A glutamine on a helix of the target, a G5 domain-containing protein from Thermomonosporaceae, lay against the first binding loop of the starting nanobody. Its polar side chain belonged to a site built from helices and glycine-rich loops.

Target: MRRTPALVLAAALLAASTSACGGGGGGTRPAAADAPKATPTATPRQIVLTVDGRRTTVTTTGRTVREVLAQANVRLGRFYLVKPGLDEPAVDMVRVRLLLSKPVTRKVKVDPPVRRRKNSRLAAWSEKVVKNGRPGEKLVTTAYVRGKKGKRIKAVVEQKVLRRPVARVVEVGPQPSSVGGEAARLNWPALAKCESGGRPNAVNPAGYYGLYQFSLQTWGSVGGTGLPSNAPAAEQTYRAQLLYNKVNGRWQGQWPHCGKYLFG

Starting nanobody: EVQLQESGGGLVQAGGSLRLSCAASGSTFSDKAMGWYRQAPGKQREVVAVIYPGGSTYYVDSVKGRFTISRDNAKNTVYLQMNSLKPEDTAVYYCNVGRGRGGGGYEWGKGTLVTVSS

In silico complex, binder last:
């Protein structure tokens, strides 16, 4: 996902723009019939001209961008971007951005996209990075421009990708909410209500976490990573059921006060 | 009986480093999650870092990139390397380990004070 950073501030600095009227260009008319050999005149052609996003088609005899803009009565202020450059040939199109400030170009990083793909051979609720990816780079040019209602705003006026990012690829395992069988049919909501008030993000400073108040030792013993309170509720329930099976239904050592509610 | 002893705390200026150690005696803990917690004055104890038997780790966001938890199973010891310390890291630091098969409670150390001056 590529997003231009929002630019926070427009300062109301009114720079006087000077408009330069370009002279008309193009091939000169040959001498009269009783004069020396006529010089060929430039052939009129159509070119697409875009000024601040407003697209027109113009007929021109100008060869360079400068000549085309002059013939089209486009006034350039003190600051502008033009493509191709003013002294370059105008072939198919000319693009102009009129600016209120000198443009500034910065090199910025482009974060790699993350692509996720399923891998049913991975353990439930696990992830595996299979490709680290690599950040890209781009040039971002900003300048102040006249926005809607005439306000001076800071905008991205040009971008150029220098290096494309390489995606990070993550494989993800299945995400079941239950282990099935007898354990899945027990009253896990009642246990959660007793242990945590049903809050998946509950934290007890004595070192117990989540819906079922897992200790970190217990969480790890059933394949959990990180904190139980940061895991989705479905994972917490899945792993509580794994724990029930791991201890062969001997819930008393795991939930001595609340575990009776599993059977209610 | 299981005993945990933290060491390596002290006074350090902001930007400095400390390495905490927690030696365990009375049992081998290579198959157990071990962690570091801290309690600042007037606050509840909070987890800082956890290392699981498989080597995966967890860090609270405020210390990511600055703190590293590690373990040496041969010495039955867990470490917390604390770099780029900030005054907000000032706390008593406790290590712990899970006790019992399948996840009972915790055994806690007695704590070591870390003070980070500005």

Every structure and outcome here was computed from a modelled interface, and none was measured. Numbering is sequential rather than by antibody convention; residues above 200 belong to the target, and all lower ones to the binder.

That glutamine, Gln217, met Lys32 and Ala33 of CDR1. CDR2 covered the stretch from Leu216 to Leu227, while CDR3 reached Gly207, Ser215, Leu216 and Thr218.

The first round combined p.Tyr52His in CDR2 with p.Gly102Ser in CDR3. Tyr52 had rested on Gly220 and Thr225 and hydrogen-bonded to the Gly226 backbone, while the backbone of Gly102 had bonded to Thr218. Owing to this pair, the predicted complex weakened. No reliable pose emerged, and neither mutation could yet be blamed.

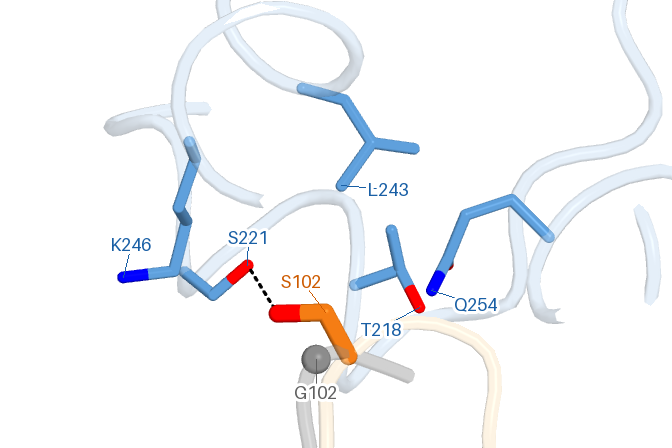
The p.Gly102Ser site near Thr218 and Gln254, with the old side chain gray, the new one orange and target residues blue. Each close-up shows one of several predicted models, with close polar atoms joined by dashes; the description keeps to bonds found in a majority of the models.

The second round applied p.Gly102Ser alone to the glycine bonded to Thr218. According to the model, it likely enhanced binding, and the variant became the parent sequence, the design to beat. The Ser102 backbone bonded to Gln254, and Tyr52 gained contact with Trp219. Serine may have steadied the flexible loop, and histidine now looked like the earlier liability.

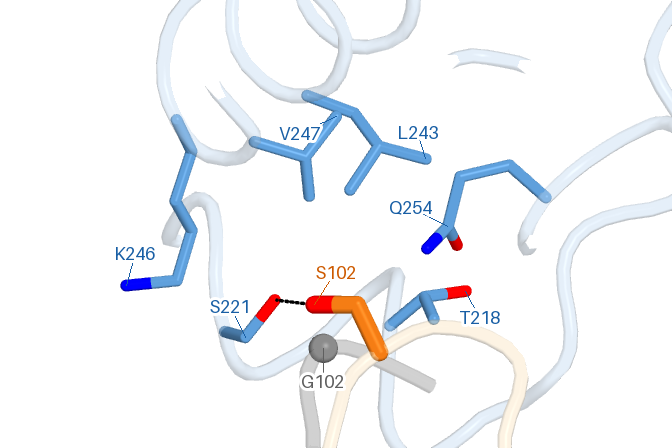
The p.Gly102Ser mutation beside Thr218, Ser221 and Gln254.

Next came p.Gly98Ser and p.Tyr106Phe, both in CDR3. Gly98 had grazed Gln217, whereas Tyr106 had lain against Gly207 and Ser215 and bonded to the backbones of Gly207 and Leu216. With both mutations, the complex was predicted to form far less readily, so the parent sequence stood. The binder could not be placed with confidence. Losing the tyrosine hydroxyl was a plausible cause, although Ser98 may have contributed.

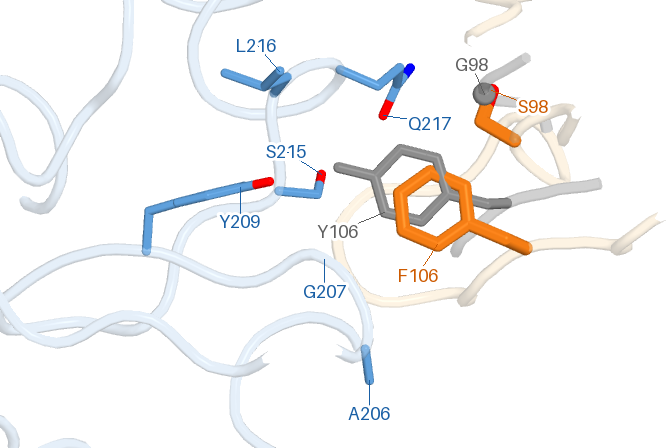
The p.Tyr106Phe and p.Gly98Ser mutations near Gly207, Leu216 and Gln217.

In round four, p.Tyr106Leu replaced that same contact with Gly207, Ser215 and Leu216. Its predicted effect on binding was strongly detrimental, and it was discarded. Again the pose was uncertain. Leucine, like phenylalanine, has no side-chain group for hydrogen bonding, which suggested that this patch needed more than hydrophobic bulk.

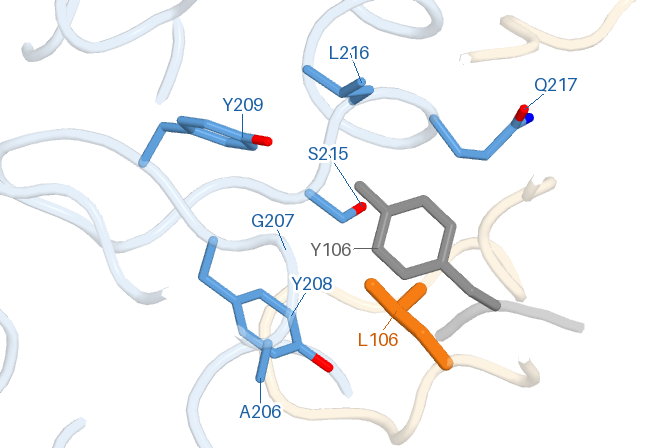
The p.Tyr106Leu mutation among Gly207, Ser215 and Leu216.

Round five paired p.Gly100Asn with p.Gly103Phe in CDR3, where Gly100 had brushed Gln217 and Gly103 had brushed Thr218 and Gln254. Against the parent sequence, the computed outcome was positive for binding, and both were carried forward. Phe103 settled on Pro256, Asn100 found no lasting partner, and Lys32 left Gln217. Aromatic rings often stack well on proline, but neither mutation was tested alone.

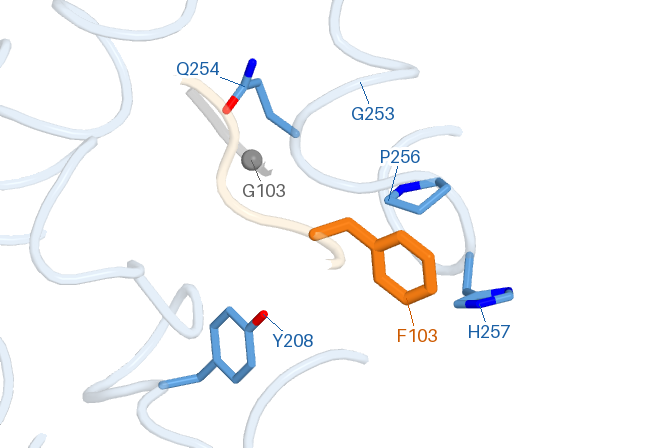
The p.Gly103Phe mutation near Gln254 and Pro256, with the old binder superposed on the new pose.

The sixth round introduced p.Ser56Ala at a CDR2 serine that scarcely reached Thr225. Owing to this mutation, the modelled complex weakened, and serine stayed. Ala56 touched Thr225 just as lightly, and Ser102 gained contact with Thr218, so the contacts did not explain the loss.

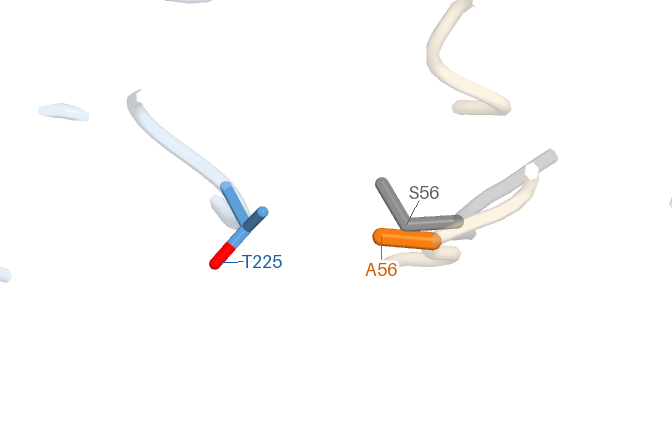
The p.Ser56Ala mutation next to Thr225.

Round seven made p.Tyr58Asn in CDR2, where the tyrosine had covered Gly226 and Leu227. The model indicated that binding likely diminished sharply, and the parent sequence was retained. No trustworthy pose was found; a short amide probably could not replace a broad ring on this surface.

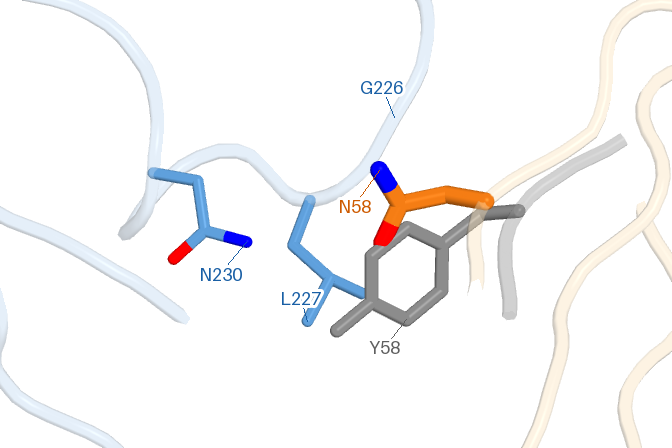
The p.Tyr58Asn mutation near Gly226, Leu227 and Asn230.

In round eight, p.Ser102Trp replaced a serine that by then bonded to Gln254 through both backbone and side chain. The complex was expected to form more readily, and this variant became the parent sequence. Trp102 packed against Ser221, Lys246 and Val247. Arg101 gained a backbone hydrogen bond to Ser221, Gly104 paired backbones with Gly253, and Lys32 returned to Gln217, although Phe103 left Pro256. The large indole probably buried helical surface that serine could not cover.

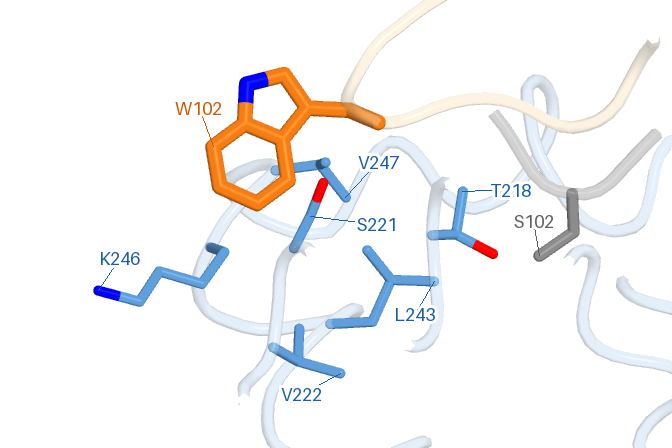
The p.Ser102Trp mutation among Ser221, Lys246 and Val247, with the old binder superposed on the new pose.

Round nine tested p.Tyr52Ser. Tyr52 now touched Leu216, Trp219, Gly220, Thr225 and Gly226, and still bonded to the Gly226 backbone. The computed effect on binding was severely detrimental, so tyrosine remained. Ser52 held no stable contact, Val47 lost Leu227, and the CDR3 hydrogen bonds shifted. Serine kept a hydroxyl but was presumably too short to deliver it or fill the space.

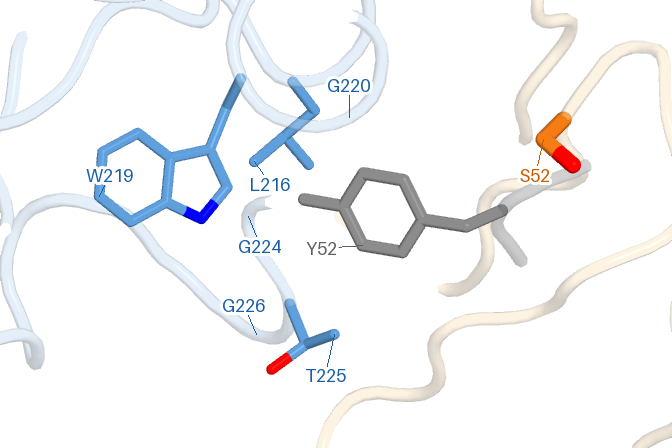
The p.Tyr52Ser mutation facing Trp219, Gly220, Thr225 and Gly226.

The tenth round joined p.Ser56Leu, at the light Thr225 contact, with p.Gly105Phe, at a CDR3 glycine whose backbone bonded to Tyr208. Compared with the parent sequence, the predicted outcome was strongly negative for binding, and neither was kept. Leu56 had no consistent partner, and Phe105 met Pro256 in place of the Tyr208 bond. Some contacts appeared elsewhere, but Val47 lost Leu227 and Tyr52 lost Thr225. Either larger side chain might have displaced the binder.

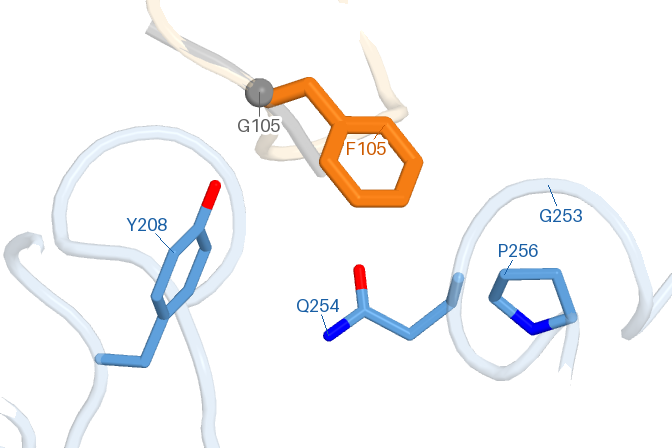
The p.Gly105Phe mutation near Tyr208 and Pro256.

Round eleven applied p.Tyr58Asn to the parent sequence that now carried Trp102, with Tyr58 still over Gly226 and Leu227. Owing to the mutation, the modelled complex weakened greatly, and it was set aside. Asn58 touched Gly226 but missed Leu227, supporting the idea that the ring supplied hydrophobic cover for that leucine.

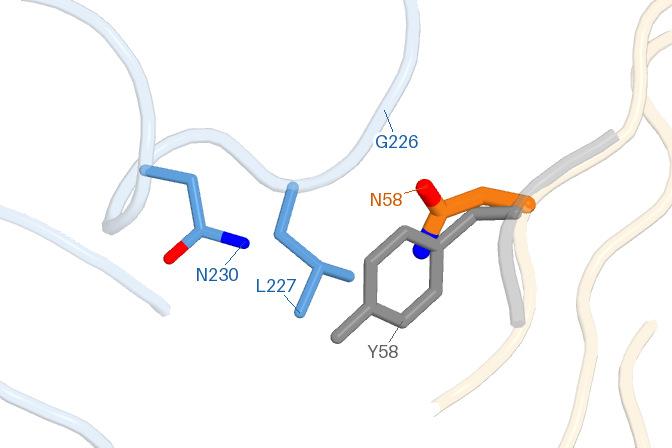
The p.Tyr58Asn mutation beside Gly226 and Leu227.

In round twelve, p.Tyr52Phe removed just the hydroxyl from the residue that spanned Leu216 to Gly226 and bonded to the latter. By the model's account, binding likely fell steeply, and the parent sequence was unchanged. Phe52 kept most of the packing but lost Leu216 and the Gly226 hydrogen bond. CDR3 gained bonds to Gln217 and Thr218 while losing its pairing with Gly253. The ring alone was apparently insufficient.

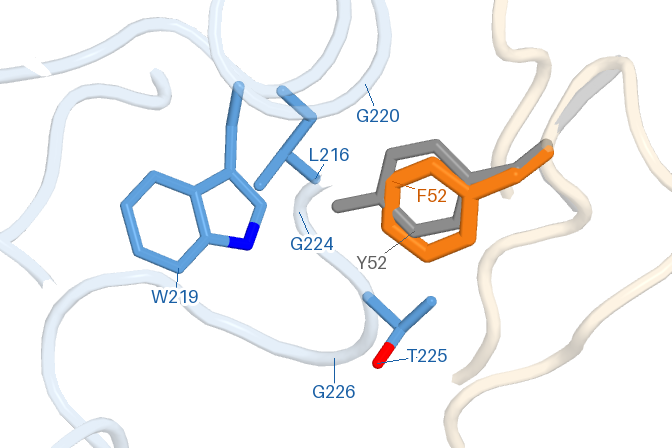
The p.Tyr52Phe mutation against Trp219, Gly220, Thr225 and Gly226.

Round thirteen placed p.Tyr52Lys in the same niche beside Trp219 and Gly226. The complex was predicted to form much less readily, and lysine was rejected. The model settled on no dependable pose. A flexible, charged chain probably could not imitate a rigid ring with a hydroxyl at its tip.

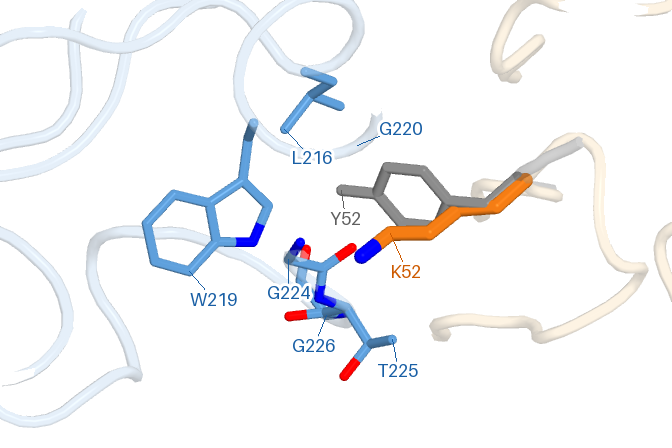
The p.Tyr52Lys mutation near Trp219 and Gly226, with the variant superposed on the earlier design's pose.

Round fourteen made p.Trp102Tyr, where the indole had contacted Ser221, Lys246 and Val247. Its predicted effect on binding was about neutral, so tryptophan stayed. Tyr102 kept those partners, added Leu243 and bonded through its backbone to Thr218, while neighboring backbone bonds moved from Ser221 and Gly253 to Gln217 and Thr218. Either large aromatic seemed able to cover this patch.

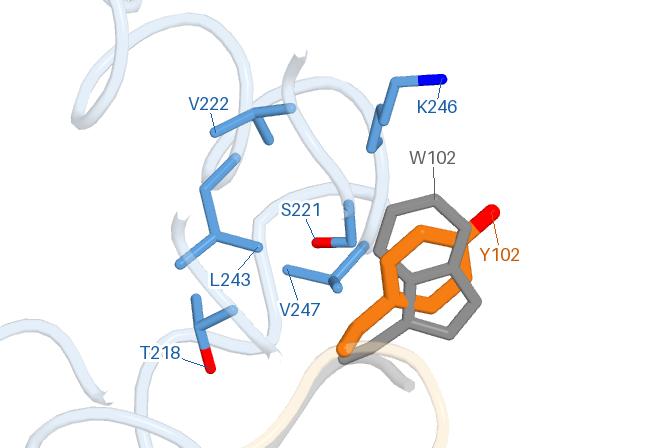
The p.Trp102Tyr mutation among Ser221, Leu243, Lys246 and Val247.

The best design was therefore that of round eight, differing from the start by p.Gly100Asn, p.Gly102Trp and p.Gly103Phe. It was predicted to bind far better than the starting nanobody, through a confidently modelled interface.

Final nanobody: EVQLQESGGGLVQAGGSLRLSCAASGSTFSDKAMGWYRQAPGKQREVVAVIYPGGSTYYVDSVKGRFTISRDNAKNTVYLQMNSLKPEDTAVYYCNVGRNRWFGGYEWGKGTLVTVSS

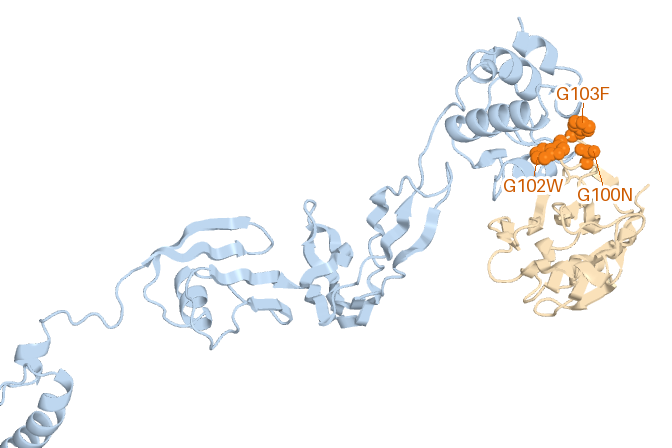
The whole final complex, with the target pale blue, the binder pale orange and side chains that differ from the start as orange spheres.

Overall, the predictions favored three tyrosines on the binder: Tyr52, for both its packing and its bond to the Gly226 backbone; Tyr58, to cover Leu227; and Tyr106, to bond to the Gly207 and Leu216 backbones. They also favored tryptophan or tyrosine at position 102, against Ser221, Lys246 and Val247. Asn100 and Phe103 were supported only as a pair, and keeping Ser56 and Gly105 was the safer choice. The mutations to avoid were those that shrank the three tyrosines or removed their hydrogen bonds, even when new contacts appeared elsewhere.